# Editing an antibody against a Marinobacter DUF2384 protein

The binder covers a surface of helices and loops, where an exposed tyrosine, glutamines and charged side chains lie beside a nonpolar patch. This surface belongs to a DUF2384 domain-containing protein from Marinobacter, and the binder is an antibody Fv. All structures and binding effects here come from computer models, not measurements.

Target sequence: MNHAPGETTIEQHRAGLKAAIRILQAWGIEGPDQARILNIDQALVDAPETIDTTAQSQLTKISYLLNIHASLKELFQNPENHSGFMMSINQNPPYYGQRPLDFVLTGKLEAIKEVFESLELLKYGQ

Starting design: VH: EVKLVESGGGLVKPGGSLKLSCTASGIDIEYSAISWVRQIPEKRLEWVASIRLADKKNYPDSVKGRFTISRDNVRNILYLQMSSLRSEDTALYYCARISPDSYWGQGTLVTVSS VL: DIVMTQAAFSNPVTLGTSASISCRSTKSLLDFFGNNDLYWYLQKPGQSPQLLIYQGHNRDSGVPDRFSSSGSGTDFTLRISRVEAEDVGVYYCAQLLTYQLTFGGGTKLEIK

In silico complex, binder last:
Amino acid sequence: MNHAPGETTIEQHRAGLKAAIRILQAWGIEGPDQARILNIDQALVDAPETIDTTAQSQLTKISYLLNIHASLKELFQNPENHSGFMMSINQNPPYYGQRPLDFVLTGKLEAIKEVFESLELLKYGQ
Amino acid sequence: EVKLVESGGGLVKPGGSLKLSCTASGIDIEYSAISWVRQIPEKRLEWVASIRLADKKNYPDSVKGRFTISRDNVRNILYLQMSSLRSEDTALYYCARISPDSYWGQGTLVTVSS
Amino acid sequence: DIVMTQAAFSNPVTLGTSASISCRSTKSLLDFFGNNDLYWYLQKPGQSPQLLIYQGHNRDSGVPDRFSSSGSGTDFTLRISRVEAEDVGVYYCAQLLTYQLTFGGGTKLEIK
Repeated sequence: MNHAPGETTIEQHRAGLKAAIRILQAWGIEGPDQARILNIDQALVDAPETIDTTAQSQLTKISYLLNIHASLKELFQNPENHSGFMMSINQNPPYYGQRPLDFVLTGKLEAIKEVFESLELLKYGQ
Repeated sequence: EVKLVESGGGLVKPGGSLKLSCTASGIDIEYSAISWVRQIPEKRLEWVASIRLADKKNYPDSVKGRFTISRDNVRNILYLQMSSLRSEDTALYYCARISPDSYWGQGTLVTVSS
Repeated sequence: DIVMTQAAFSNPVTLGTSASISCRSTKSLLDFFGNNDLYWYLQKPGQSPQLLIYQGHNRDSGVPDRFSSSGSGTDFTLRISRVEAEDVGVYYCAQLLTYQLTFGGGTKLEIK
């Protein structure tokens, strides 16, 4: 990625993609849904090091997934609570009786962004 | 302002079918769990269907297989398709977001009678 | 399914005194977040239900502080201090812990 000093764009993208796949898997999201959410072929889920192109929208989505994970780590010391938060029915805005995971499962950037923003509000006492 | 308006209620014979609509404004029904809840006057409330993101649907055993919840996300309209209707399905049917911020329509009456 | 149980009637109360309405569930309503996923609704005569209490103890916007809810796990109580004539109606508890939503049978508040 051209946005991070000292590293190649493609190597940063590969690292971010690998991390995003591991995060989605830790939340209980399986390969076909990982491919759909990340907007990549299943072959790239299985071999993320082979990606050779980048798209800004994909990089943005990866960044939000990494930031959601980081916020969960700040909020909950026990890693089981990271997936627990994502997989639990949440009655508060913006979820209104849905799981935060369901927002990620839409594959829509705006829905994933809603999850991140919700966690930022929670982290800072909102 | 949030507004939920039910329609499509009426008189139907046992074994018949009826489709209810709920027109929503002021909320995006795609991103909330939206429910149908029914009530015989001065009787308990009974949940009968919910729809969530990715068209995930839930029903109690009393209506499973007979009722189908659906929605049109573009028009922001929720539906309840009822079939194999029985006299015990006679009720006022509400469209609602039960969780906060909670909103309920005024209901549409379904009467199942020979 | 989680069954929610309420008595059909409260003890009749005099205006300005307190009322209590009980609700019991067959399973604990504690969620992942440590909240009881218990909800109280009031249905006034001729009206749709309106939310009073969400997640065990939180008052909905515009609900007076004379309404409160206590309890945890399986046993819950809605308390109404200084009962007013406008409080007449049927009070329902509900659980939203699972995708199989259930309501209590409702408790009618009676004024002496």

Binder residues are marked heavy or light, and numbering runs sequentially along each chain rather than following an antibody scheme.

## Heavy Y31V

Heavy Tyr31, in CDR-H1, rests against target Phe103 and hydrogen-bonds through its backbone to target Gln98. What does valine do here?

Result: Predicted affinity falls sharply, and no reliable binding pose emerges. Valine branches close to the backbone and may distort the loop that meets target Gln98.

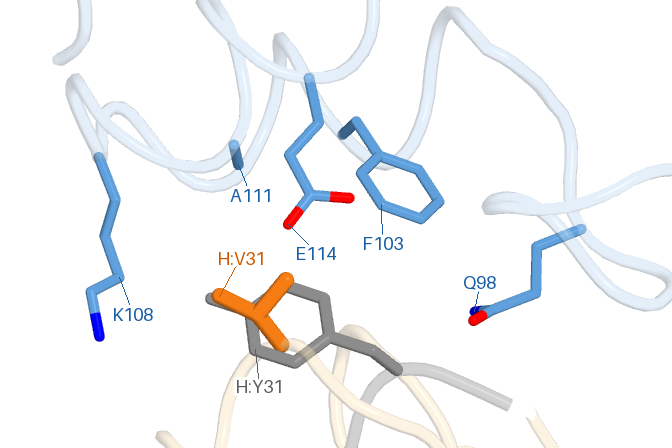
Heavy Y31V near target Gln98, Phe103 and Lys108, with the old side chain gray, the new one orange and target residues blue. Each close-up shows one of several predicted models, with close polar atoms joined by dashes; the description keeps to bonds found in a majority of the models.

## Heavy Y31K + heavy K56R + light H57S

Heavy Tyr31 contacts target Gln98 and Phe103, heavy Lys56 sits near the similarly charged target Arg99, and light His57 has no lasting contact. How do lysine, arginine and serine fare in their places?

Result: The modelled interaction gets weaker. The pose is uncertain, so contacts cannot say which edit is responsible.

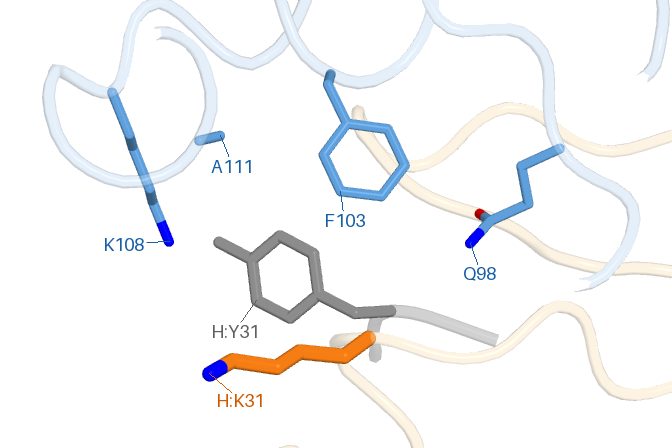
Heavy Y31K with target Gln98, Phe103 and Lys108.

## Heavy E30I

Heavy Glu30, in CDR-H1, forms a salt bridge with target Lys108. What follows when it becomes isoleucine?

Result: The edit is expected to reduce affinity greatly, and the binder finds no convincing placement. Losing the charge pair is the likely cause, since a hydrocarbon side chain cannot replace it. The starting design remains the running best.

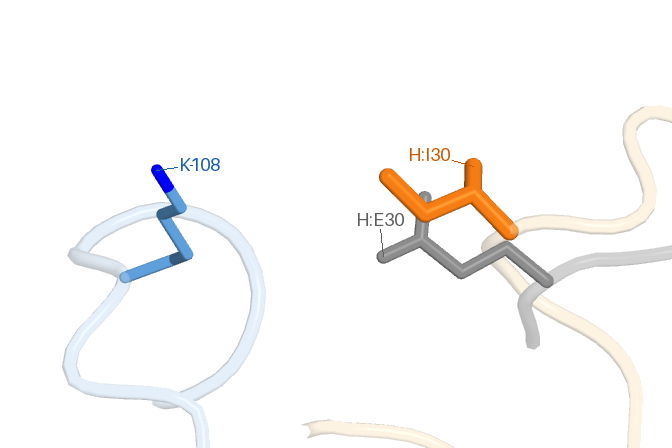
Heavy E30I beside target Lys108.

## Heavy K56I + light N35Y

Heavy Lys56, in CDR-H2, holds its positive charge near target Arg99, while light Asn35, in CDR-L1, makes no regular contact. What happens with isoleucine and tyrosine?

Result: Predicted affinity rises, and both edits carry forward. Heavy Ile56 lies against target Asp102, and light Tyr35 grazes target Asn92. Heavy Arg52 trades its salt bridge with target Asp102 for a hydrogen bond to the target Gly97 backbone. Heavy Ala54 now meets target Thr106, and light Gln55 meets target Gln91. Relief of charge repulsion is a plausible contributor, though neither edit is tested alone.

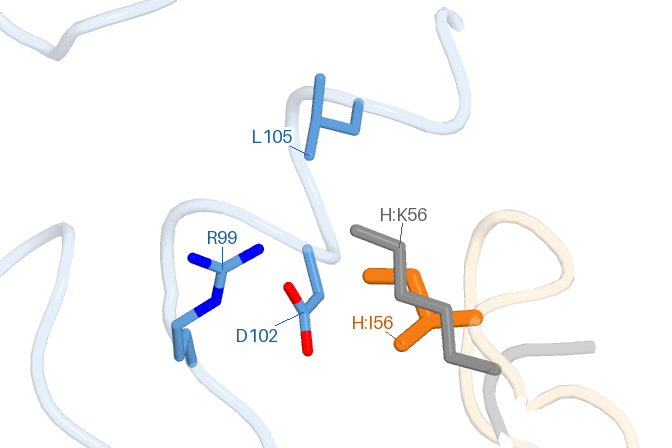
Heavy K56I with target Arg99, Asp102 and Leu105.

## Light F32I

Light Phe32, in CDR-L1, lies across target Asn81, Gly84, Phe85 and Ser88. How does isoleucine compare?

Result: The modelled interaction gets much weaker, with no trustworthy pose. In this version of the binder, the flat ring may supply a fit that a smaller, branched side chain misses.

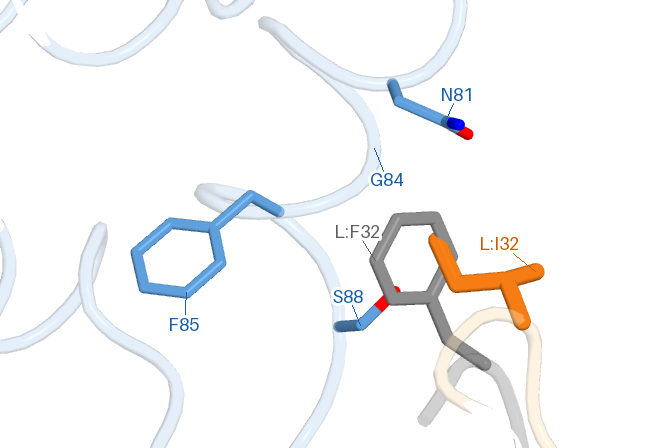
Light F32I with target Asn81, Gly84, Phe85 and Ser88.

## Heavy Y31F + heavy L53R + light Y99F

The backbones of heavy Tyr31 and Leu53 bond to target Gln98, and the leucine nestles among target Gln98, Asp102, Phe103 and Thr106. Light Tyr99 touches target Ile89 and hydrogen-bonds to target Asp102 and the Arg99 backbone. What comes of removing both hydroxyls and introducing arginine?

Result: Predicted affinity decreases steeply. The binder adopts a different pose, with heavy Arg53 forming a salt bridge to target Glu74 and contacting target Gln126. Light Phe99 meets target Gly125, and heavy Phe31 has no stable partner. A long, charged arginine may fit the leucine's site poorly, but the other edits could also contribute.

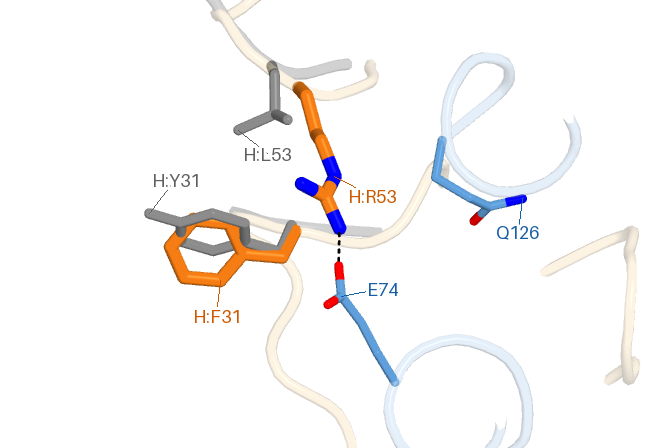
Heavy L53R + heavy Y31F with target Glu74 and Gln126, the old binder laid onto the new pose.

## Heavy P100V

Heavy Pro100, in CDR-H3, only brushes target Tyr96. What does valine change?

Result: This edit is expected to enhance affinity, and it joins the running best. Heavy Val100 presses against target Gln91 and Tyr96. Neighbouring heavy Ser99 gains hydrogen bonds to the glutamine's backbone and side chain, plus contact with the tyrosine. Light Gln55 leaves target Gln91, and light Tyr99 loses its bond to the target Arg99 backbone. Removing proline's constraint probably lets CDR-H3 settle closer to the target loop.

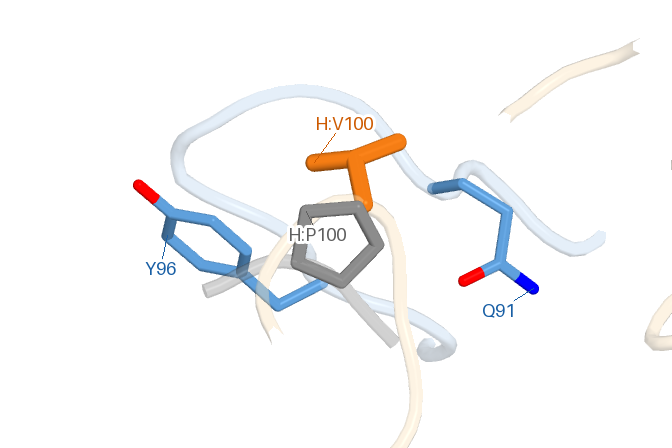
Heavy P100V with target Gln91 and Tyr96.

## Heavy S32Y

Heavy Ser32, in CDR-H1, makes glancing contact with target Gln98. How does the much larger tyrosine fare?

Result: It is predicted to be very harmful. Heavy Tyr32 reaches target Tyr96, and heavy Arg97 bonds to that residue's backbone. However, heavy Ser99 and Asp101 lose contact with target Tyr96, and the serine loses its bond to the target Gln91 backbone. The new ring seems to crowd out CDR-H3.

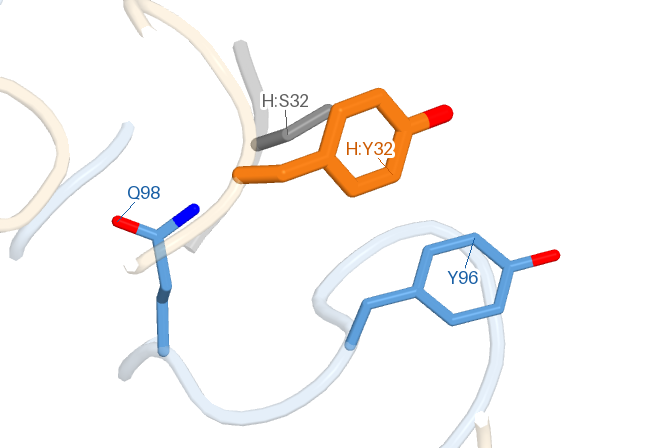
Heavy S32Y with target Tyr96 and Gln98.

## Heavy A33T + heavy R97W + light Q55K

Heavy Ala33 touches target Gln98, heavy Arg97 leans on target Tyr96, and light Gln55 hydrogen-bonds to target Asn92. What do threonine, tryptophan and lysine do together?

Result: There is a large fall in predicted affinity. Heavy Thr33 bonds to the target Gly97 backbone, while heavy Trp97 and light Lys55 keep their predecessors' partners. Heavy Arg52 shifts from target Gly97 and Gln98 to a salt bridge with target Asp102, near target Arg99, and heavy Ile56 loses its contact. Added bulk may disturb CDR-H2, but no single edit can be blamed.

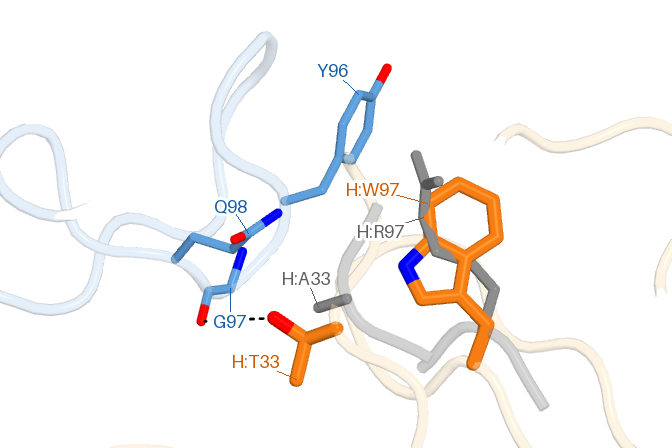
Heavy A33T + heavy R97W with target Tyr96, Gly97 and Gln98.

## Heavy S99G

Heavy Ser99 hydrogen-bonds to the backbone and side chain of target Gln91 and touches target Tyr96. What if it becomes glycine?

Result: Predicted affinity decreases. Heavy Gly99 holds no lasting contact, although light Asp37 now meets target Gln91. Losing the hydroxyl and loosening the loop probably both matter.

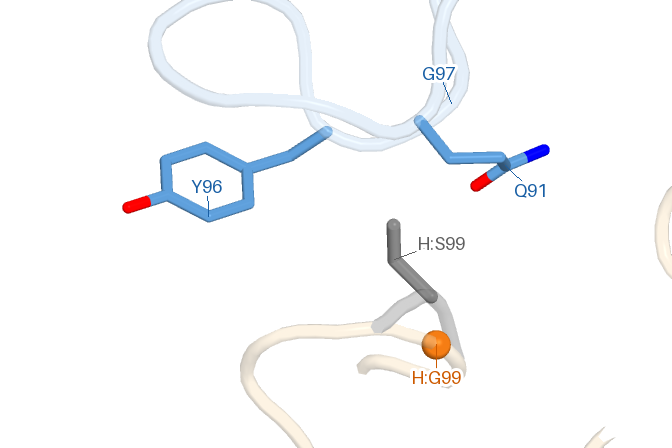
Heavy S99G with target Gln91, Tyr96 and Gly97.

## Heavy Y31F + light F32G

Heavy Tyr31 bonds through its backbone to target Gln98, and light Phe32 covers target Phe76, Asn81, Gly84, Phe85 and Ser88. How does a candidate with phenylalanine and glycine compare?

Result: The modelled interaction gets far weaker. Heavy Phe31 touches target Lys108 instead, and light Gly32 loses touch with the target. Uncovering the nonpolar patch is a likely cost, though the lost backbone bond may add to it.

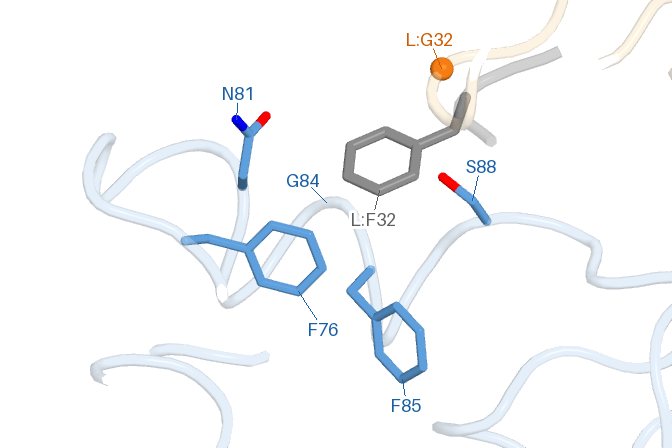
Light F32G with target Phe76, Asn81, Gly84, Phe85 and Ser88.

## Heavy I29V + heavy Y31K + light F33L

Heavy Ile29 has no regular target contact, heavy Tyr31 makes its backbone bond to target Gln98, and light Phe33 rests on target Phe85, Ser88 and Asn90. What happens with valine, lysine and leucine?

Result: Predicted affinity increases, making this candidate the running best. Heavy Val29 stays off the target, heavy Lys31 keeps the backbone bond, and light Leu33 fits against target Phe85 and Leu122. Heavy Arg52 gives up target Gly97 to touch target Ile89 and pair with Asp102, close to Arg99, while light Tyr99 loses its contacts with target Arg99.

Leucine may suit its nonpolar neighbours, but the credit cannot be divided. Heavy Y31K also appears in an earlier candidate with lower predicted affinity, so the accompanying residues seem to matter.

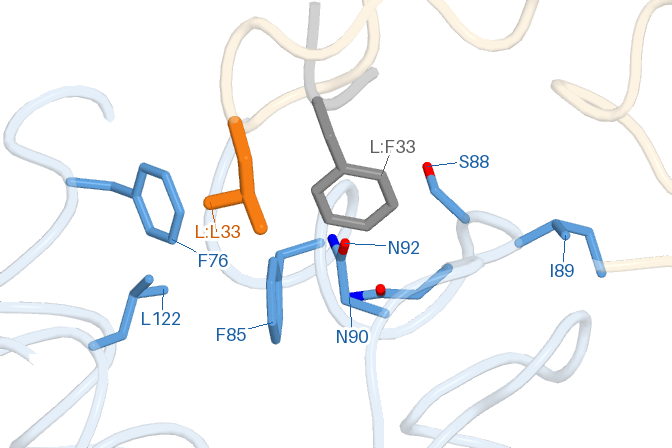
Light F33L with target Phe85, Ser88, Asn90 and Leu122.

## Heavy S102D

Heavy Ser102, in CDR-H3, makes no consistent contact with the target. What does a negative charge do here?

Result: The edit is predicted to be harmful. Heavy Asp102 also stays off the target, but heavy Ser99 loses its bond to the target Gln91 backbone. This suggests an indirect effect on loop shape.

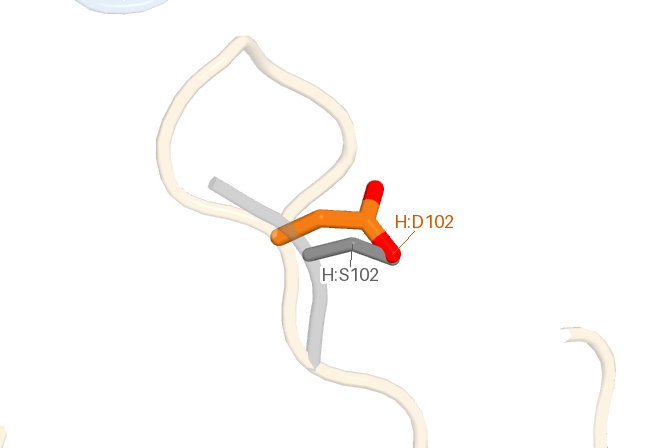
Heavy S102D, with no target residue close enough to draw.

## Light F32I

Light Phe32, now beside light Leu33, contacts target Asn81, Gly84 and Phe85. How does isoleucine fare in this setting?

Result: Predicted affinity is essentially unchanged, and the running best keeps phenylalanine. Light Ile32 touches the same residues, while light Leu33 also reaches target Phe76. The contrast with the earlier large predicted loss suggests that the intervening edits make this position more tolerant.

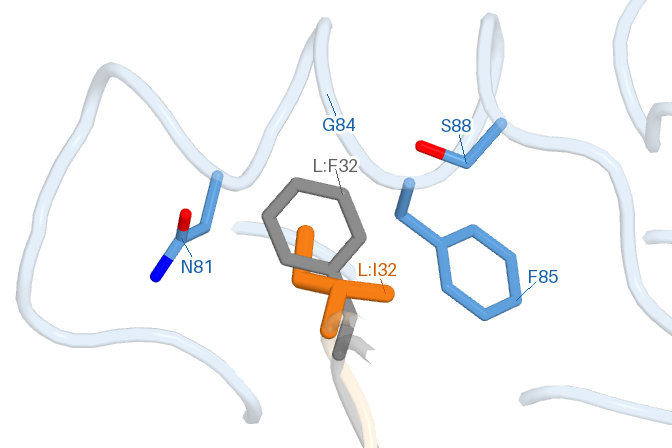
Light F32I beside target Asn81, Gly84, Phe85 and Ser88.

## Which design comes out best?

The overall best carries heavy I29V + Y31K + K56I + P100V and light F33L + N35Y. Its predicted affinity is far above that of the start, and its interface is modelled with confidence.

Final design: VH: EVKLVESGGGLVKPGGSLKLSCTASGIDVEKSAISWVRQIPEKRLEWVASIRLADIKNYPDSVKGRFTISRDNVRNILYLQMSSLRSEDTALYYCARISVDSYWGQGTLVTVSS VL: DIVMTQAAFSNPVTLGTSASISCRSTKSLLDFLGYNDLYWYLQKPGQSPQLLIYQGHNRDSGVPDRFSSSGSGTDFTLRISRVEAEDVGVYYCAQLLTYQLTFGGGTKLEIK

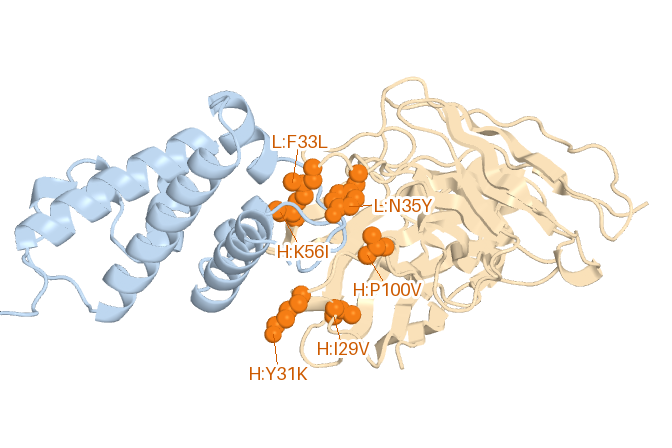
The whole final complex, with the target pale blue, the binder pale orange and side chains that differ from the start as orange spheres.

## What does this target want from a binder?

The predictions favor a close fit around target Gln91, Tyr96 and Gln98. A hydrogen-bonding serine at heavy 99 and a compact, nonpolar valine at heavy 100 engage the first two, helped by heavy Arg97, heavy Asp101 and light Leu96. The backbones at heavy 31 and 53 hold target Gln98.

Nearby, they favor an acidic heavy 30 opposite target Lys108. Aliphatic side chains at heavy 53 and 56 appear to suit the helix around target Asp102, although that evidence comes from combined edits. The patch around target Phe85 calls for substantial nonpolar side chains at light 32 and 33, with phenylalanine the more dependable choice at 32.

The predictions argue against valine at heavy 31, a bulky ring at heavy 32, glycine at heavy 99 and aspartate at heavy 102. Combined edits also cast doubt on arginine at heavy 53, positive charge at heavy 56 and glycine at light 32.